How can a small protein grip a surface where charged lysine and arginine side chains lie among greasy isoleucines? That is the problem posed by this site on the damage-control phosphatase ARMT1-like metal-binding domain-containing protein from Methanobacteriales. All structures and binding effects here are computed, not measured, and may be mistaken.

Target: MKVYYECAPCFLRQAKEALDLATDNQSLKMEIMEELVGVVYNDFHKGAVSNVVGTRIHRIIKDRTENEDPYLLEKRKGNEIALKFLPKIKKILIGRNGLETYIKAAITGNLIDFGALGVNFDVEKAICKNMEKEIALNQIDELENELKSAKNVLYLADNSGEIVFDKLLIEKLKDYNVDVTVALKEKPILNDACIEDAVQIGLDEVAKLVSTGTDSIGILYADISEEFKKIFEEADLVISKGLGNYEGITEMELGDKPVFCLFNVKCNAVAKSVGANVGDNVVLEL

Starting minibinder, our first working design: VKDLDFSEVDEDADNPILNYFAYAEELGIDDDELDAAFDEVYDRGITDQAEFVEAYKAAVRRL

Predicted structure:
């Protein structure tokens, strides 16, 4: 996805959040933020790729703070909290047993930032509200048709915590007699799940886990490993979770490969890109 | 809990199985025990709602 004018303040807001997690050194935070304002000034222009700019910012933060995983504690907390609310989601799934309900559960896991919850945030209410909500862009029928003829499904994971709810959808996908491979980050980036985070919640029990070979935001084709490029090329169907993966995949040449993006629209830039409203749940074929 | 009476559950709702879960949550049973009873039944892979409800009632009664 190319940048929108709103992405400039978004990059700096995310940079501040990452800096606050990466270090307590206030003078170092100021020095790094001065550098990052320079990066945004130089790299943010019409036609810039959002994930390229964001990836550079977060690589600078990790390097300059000497912190390889600023989100380590948030990722662990996110998995723990999501596991606590797993029974609530399972009860809804039994009451509404169908592919759409499992997809809504996976998108609910994308909506809720389990690792960064405020003290007054009502997770149960947020789960119930989002599970009742209609999917604004809804290509589930097209996705189900692809599942009926697919053999090798590639599932592009996004965040820790979110992967706990993704596990339910991945288990449901097995009803279509498909083999599911889940792609995770090689090294930490934001709260994105690495293989270790996925193993902590037993995702390896229901799917093959692979690394993208990179710490990029979403999929940057130049940065992914040759091994992962082969896995992507061999997949019959790709299910992509979250905004970062959507942003990356929109820059790829897909040919006739079926790719479905599942996410909650969290910002105006993505809302404009897909033709939806902020807060909408989407199931979108690219 | 041997003497649970699920006869008060509203079965005429659009999604009556959720009313059985809500009823059980209102009985004052420890949430962790209730979740464990649910997970015991869920892990059996039962897809039929009526069968699930009967297994769930039995699991809750054993608490």
């Amino acid at each position: 996805m190319k940048v929108y004018y709103e992405c400039a303040p978004c990059f700096l807001r995310q940079a501040k959040e990452a800096l606050d997690l990466a270090t307590d050194n206030q003078s170092l935070k100021m020095e790094i933020m001065e550098e990052l304002v320079g990066v945004v000034y130089n790299d943010f222009h019409k036609g810039a790729v959002s994930n390229v700019v964001g990836t550079r910012i977060h690589r600078i933060i990790k390097d300059r703070t000497e912190n390889e995983d600023p989100y380590l504690l948030e990722k662990r907390k996110g998995n723990e909290i999501a596991l606590k609310f797993l029974p609530k989601i399972k009860k809804i799934l039994i009451g509404r047993n169908g592919l759409e309900t499992y997809i809504k559960a996976a998108i609910t896991g994308n909506l809720i930032d389990f690792g960064a919850l405020g003290v007054n945030f009502d997770v149960e209410k947020a789960i119930c509200k989002n599970m009742e909500k209609e999917i604004a862009l809804n290509q589930i029928d097209e996705l189900e048709n692809e599942l009926k003829s697919a053999k090798n499904v590639l599932y592009l994971a996004d965040n820790s915590g979110e992967i706990v709810f993704d596990k339910l959808l991945i288990e449901k996908l097995k009803d279509y007699n498909v083999d599911v491979t889940v792609a995770l980050k090689e090294k930490p980036i934001l709260n994105d799940a690495c293989i270790e985070d996925a193993v902590q919640i037993g995702l390896d029990e229901v799917a093959k886990l692979v690394s993208t070979g990179t710490d990029s935001i979403g999929i940057l084709y130049a940065d992914i490993s040759e091994e992962f490029k082969k896995i992507f090329e061999e997949a019959d169907l790709v299910i992509s979770k979250g905004l970062g993966n959507y942003e990356g995949i929109t820059e790829m040449e897909l040919g006739d490969k079926p790719v479905f993006c599942l996410f909650n629209v969290k910002c105006n830039a993505v809302a404009k890109s897909v033709g939806a409203n902020v807060g909408d749940n989407v199931v979108l074929e690219l | 809990v041997k003497d649970l009476d699920f006869s008060e559950v509203d079965e005429d709702a659009d999604n009556p199985i959720l009313n059985y879960f809500a009823y059980a949550e209102e009985l004052g049973i420890d949430d962790d025990e209730l979740d464990a009873a649910f997970d015991e039944v869920y892990d059996r892979g039962i897809t039929d709602q009526a069968e699930f409800v009967e297994a769930y009632k039995a699991a809750v009664r054993r608490l």

## Round 1

Binder F21 rests on target K91, Q49 hydrogen-bonds to the backbone of target I94 and G95, and F52 contacts that isoleucine. Should F21L + Q49W + F52L bind worse than the working design?

Result: Yes, it is predicted to bind worse. No reliable bound structure emerges, but removing two contacting rings and a hydrogen-bonding amide may cost too much.

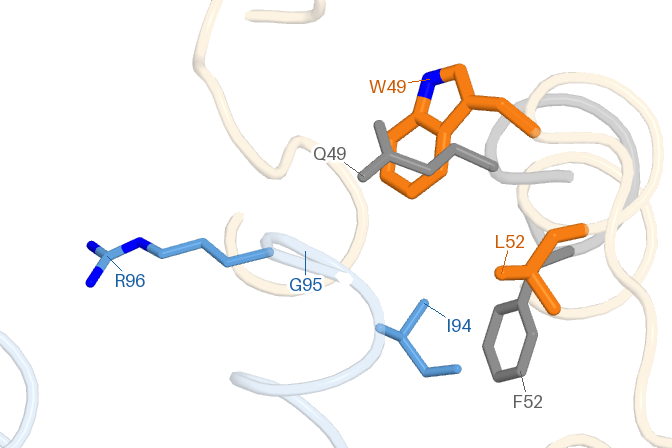
Q49W and F52L overlaid on the earlier pose near target I94, G95 and R96, with old side chains gray, new ones orange and target residues blue. Here and below, any dashes link polar atoms that lie close in one sampled model; only those that persist from model to model count as bonds in the text.

## Round 2

In helix 1, binder I17 touches target I94, and L18 touches target K91. Does I17W + L18E at least match the working design?

Result: Yes, predicted binding is about equal. The pose is too uncertain to explain why, and we keep the working design.

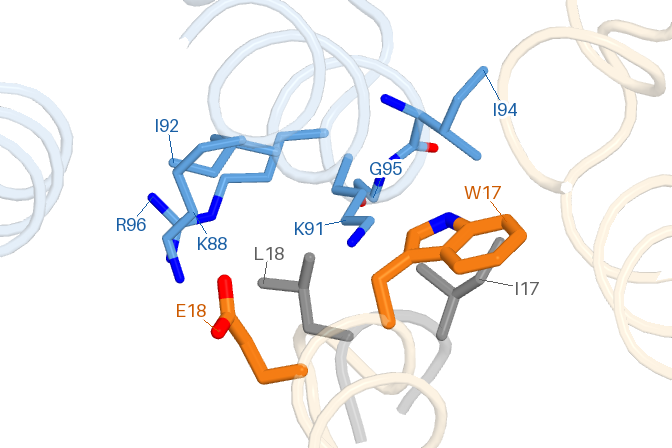
I17W and L18E overlaid on the earlier pose near target K91, I92 and I94.

## Round 3

Binder I17 and F21 lie against target I94 and K91 respectively, while D39 forms a salt bridge with target K90. True or false: I17L + F21H + D39Q weakens binding?

Result: False, predicted binding strengthens, and all three carry forward. L17 reaches both target K91 and I94, H21 adds a hydrogen bond to K91, and Q39 hydrogen-bonds to K90. Binder E25 loses its salt bridge, but L18, F38 and the D14 backbone gain contacts. Engaging both the lysine's greasy stem and its charged tip may help.

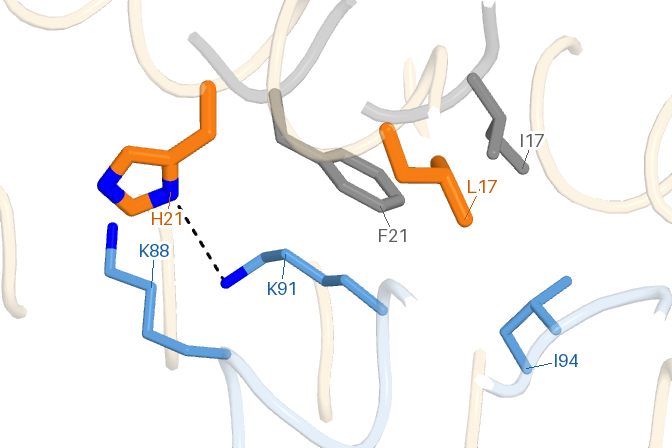
I17L and F21H near target K91 and I94, with the old binder overlaid on the new pose.

## Round 4

Binder D14, in a loop, hydrogen-bonds through its backbone to target R96; A24 has no lasting target contact. Should D14P + A24L bind worse?

Result: No, it is expected to bind better and becomes the working design. P14 only grazes target R96, L24 makes no steady contact, and binder Q49 loses its remaining hydrogen bond. The contacts do not explain the gain, though proline may stiffen the loop.

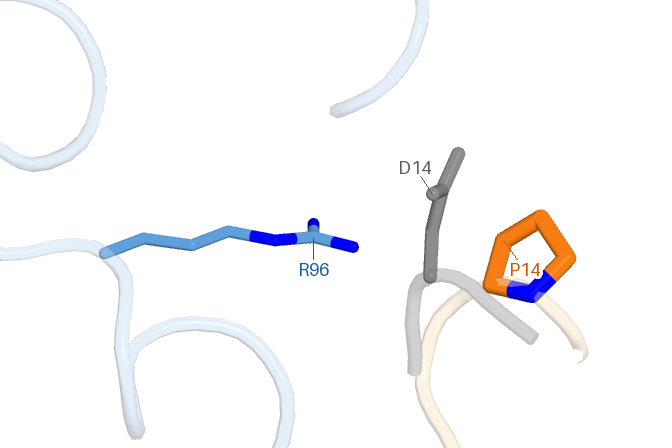
D14P beside target R96.

## Round 5

Binder N15 touches target I92 and hydrogen-bonds to target R96, while E26 stays clear of the interface. Does N15F + E26K hold its own against the working design?

Result: Yes, it surpasses it in the prediction, and we keep both mutations. F15 nestles against target I92, R96, C128, M131 and E132, while K26 makes no lasting contact. Burying the ring is the likely benefit, although it is not tested alone.

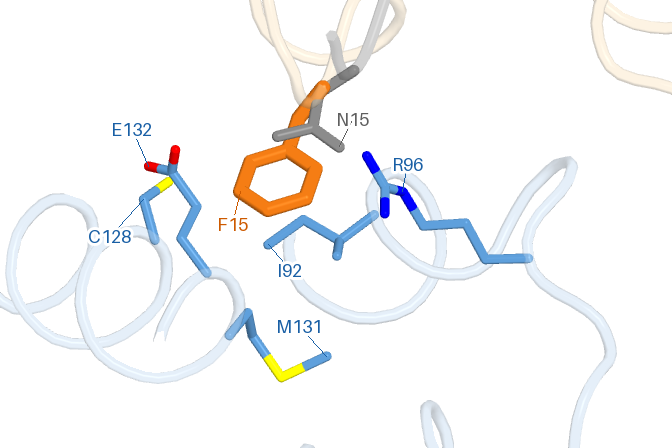
N15F among target I92, R96, C128, M131 and E132.

## Round 6

Binder L18 contacts target K88, K91 and I92. In helix 2, F38 covers target K90, K91 and I94, and Y42 meets K90 and I94. True or false: L18Q + F38V + Y42W weakens binding?

Result: True, predicted binding is far weaker, so we discard it. Q18 merely brushes target I92 and C128, and V38 touches P87 and K91 but loses K90 and I94. W42 adds target L93, and new salt bridges form to target K88, but these apparently cannot replace the lost nonpolar packing and binder T47's backbone hydrogen bond.

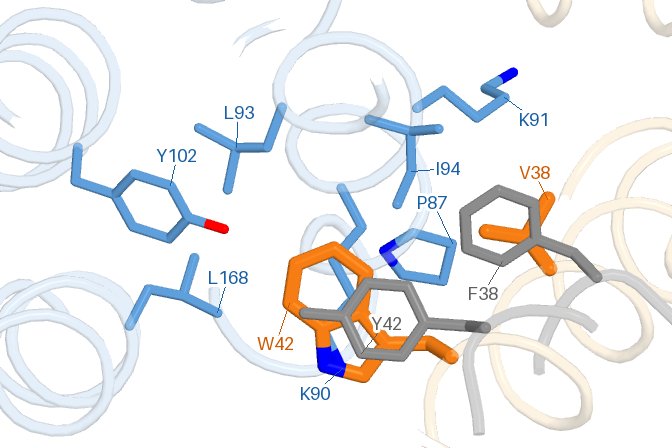
Y42W and F38V near target P87, K90, K91, L93 and I94.

## Round 7

Binder E11 in a loop, N19 in helix 1 and V53 in helix 3 all lack steady target contacts. Should E11D + N19D + V53I bind worse?

Result: No, computed binding improves, and this becomes the working design. The new residues also stay off the target, and binder Q49 stops touching target I94. The contacts offer no explanation; an effect on the binder's own fold is possible.

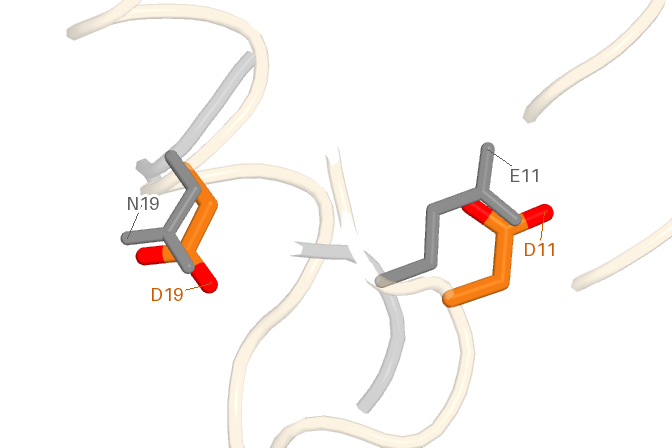
E11D and N19D, with no target residue close enough to draw.

## Round 8

Binder L17, F38 and Y42 all surround target I94 and also touch target K90, K91 or both. Does L17V + F38A + Y42H measure up to the working design?

Result: No, it is predicted to fall far short and is dropped. No dependable pose emerges, but three smaller side chains would plausibly leave the isoleucine poorly covered.

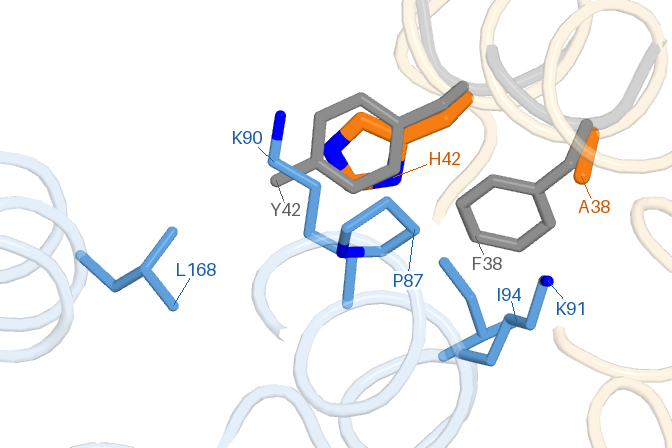
Y42H and F38A overlaid on the earlier pose near target K90, K91 and I94.

## Round 9

Binder F38 spans target K90, K91 and I94. In a loop, binder T47 touches target N97 and makes a backbone-to-backbone hydrogen bond with target G95. True or false: F38Y + T47V weakens binding?

Result: True, modelled binding is much weaker, and the working design stands. The pose is uncertain. Tyrosine's hydroxyl may fit poorly, or losing threonine's may unsettle the loop.

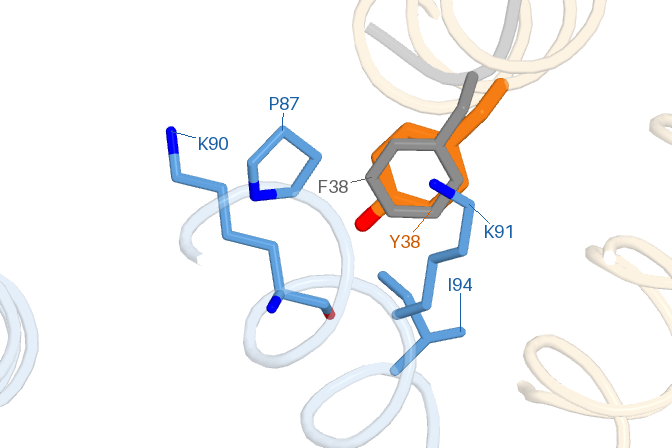
F38Y near target P87, K90, K91 and I94.

## Round 10

Binder L18, F38 and Y42 together cover the target from K88 to I94. Should L18Q + F38Q + Y42Q bind worse?

Result: Yes, far worse by prediction, so it is set aside. Without a trustworthy pose, we can only infer that polar amides are poor substitutes for this much nonpolar surface.

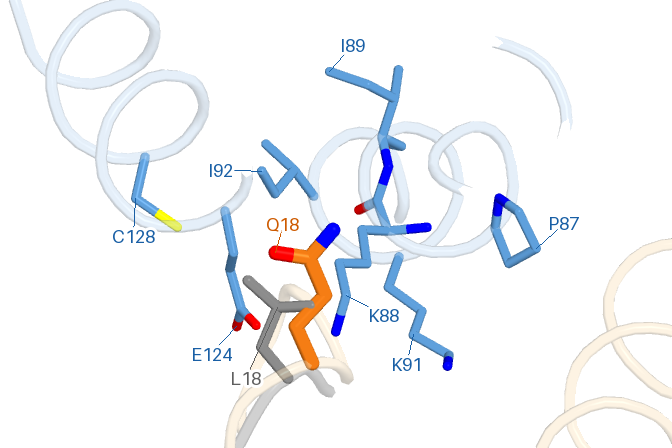
L18Q overlaid on the earlier pose near target K88, K91 and I92.

## Round 11

Binder D35 touches target P87 and forms a salt bridge with target K91, a lysine that F38 also contacts. Is D35Y + F38I at least as good as the working design?

Result: No, expected binding falls well below it, and neither mutation stays. No convincing complex forms, but losing both an opposite charge and a flat ring beside target K91 could be responsible.

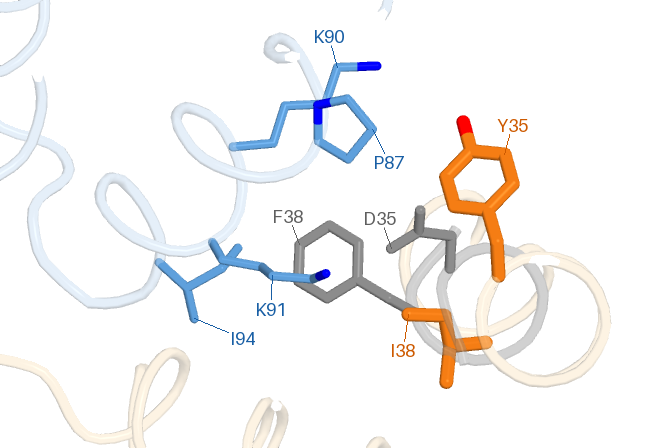
D35Y and F38I overlaid on the earlier pose near target P87, K90, K91 and I94.

## Round 12

Binder F15 now sits against target I92, R96, C128 and E132, D35 pairs with target K91, and Y42 lies on target K90 and I94. True or false: F15V + D35M + Y42H weakens binding?

Result: True, predicted binding drops sharply, and we reject it. The pose is unresolved; two smaller side chains and a missing charge could each contribute.

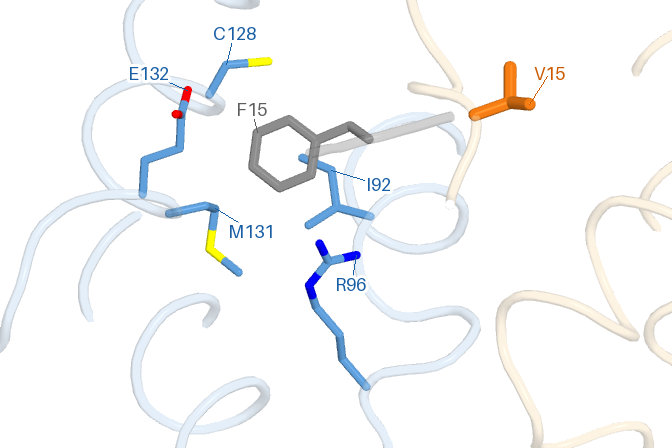
F15V overlaid on the earlier pose near target I92, R96, C128, M131 and E132.

## Round 13

Binder P14 now hydrogen-bonds through its backbone to target R96, D35 meets target P87 and K91, and I46 grazes target I94. Should P14E + D35M + I46M bind worse?

Result: Yes, it is predicted to bind far worse and is not kept. E14 gains a salt bridge to target R96 but sits close to the negative target E132. M35 still touches target P87 but loses the salt bridge, and M46 only grazes I94. Charge repulsion, a looser loop and the lost ion pair are all plausible costs.

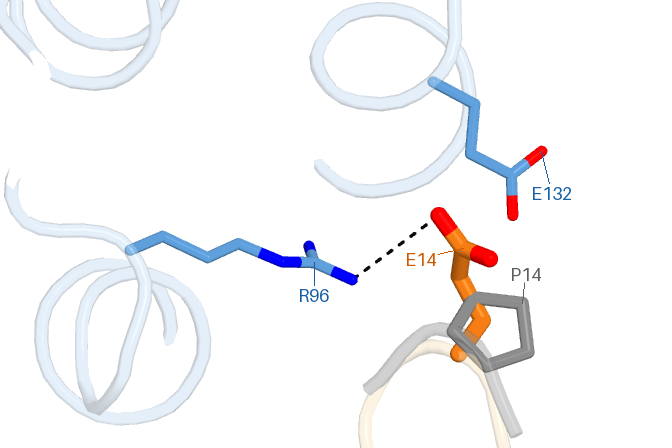
P14E beside target R96 and E132.

## Round 14

Binder F15 contacts the patch around target I92, and F38 lies across target K90, K91 and I94. Does F15L + F38Y match or beat the working design?

Result: No, computed binding is far poorer. No pose is reliable, but leucine may underfill the patch, and tyrosine may again be a poor fit.

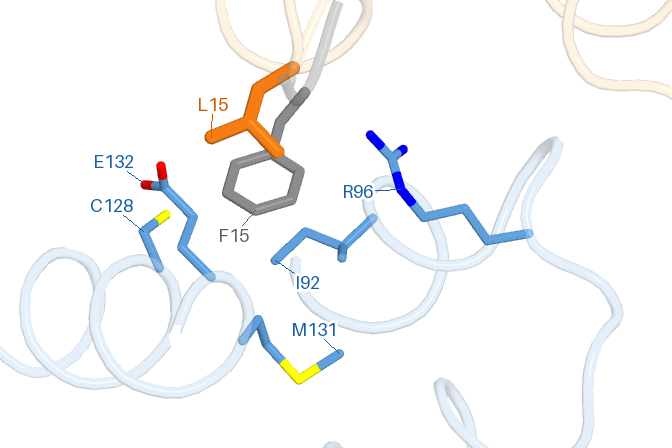
F15L overlaid on the earlier pose near target I92, R96, C128, M131 and E132.

## What this target wants

The best design comes from round 7 and carries the mutations of rounds 3, 4, 5 and 7. It has a confidently modelled interface and is predicted to bind far better than the start.

Final binder: VKDLDFSEVDDDAPFPLLDYHAYLEKLGIDDDELDAAFQEVYDRGITDQAEFIEAYKAAVRRL

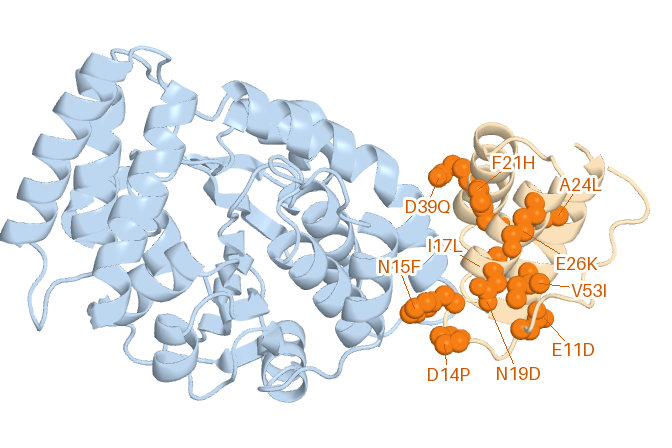
The final complex, with the target pale blue, the binder pale orange and side chains that differ from the start as orange spheres.

The predictions favor nonpolar cover for target I92, I94 and the neighboring lysine stems. Binder L17, F38, Y42 and F52 surround target I94, while L18 and the ring of F15 cover target I92. Polar partners complete the interface: binder H21 and D35 engage target K91, and the backbones of P14 and T47 hydrogen-bond to target R96 and G95.

The predictions argue against shrinking F15, removing the charge of D35, replacing Y42, or putting an acid at binder position 14, near target E132. Every variant that replaces F38, even with tyrosine, is predicted to bind far worse. Since mutations always come in groups, these preferences remain inferences about individual positions.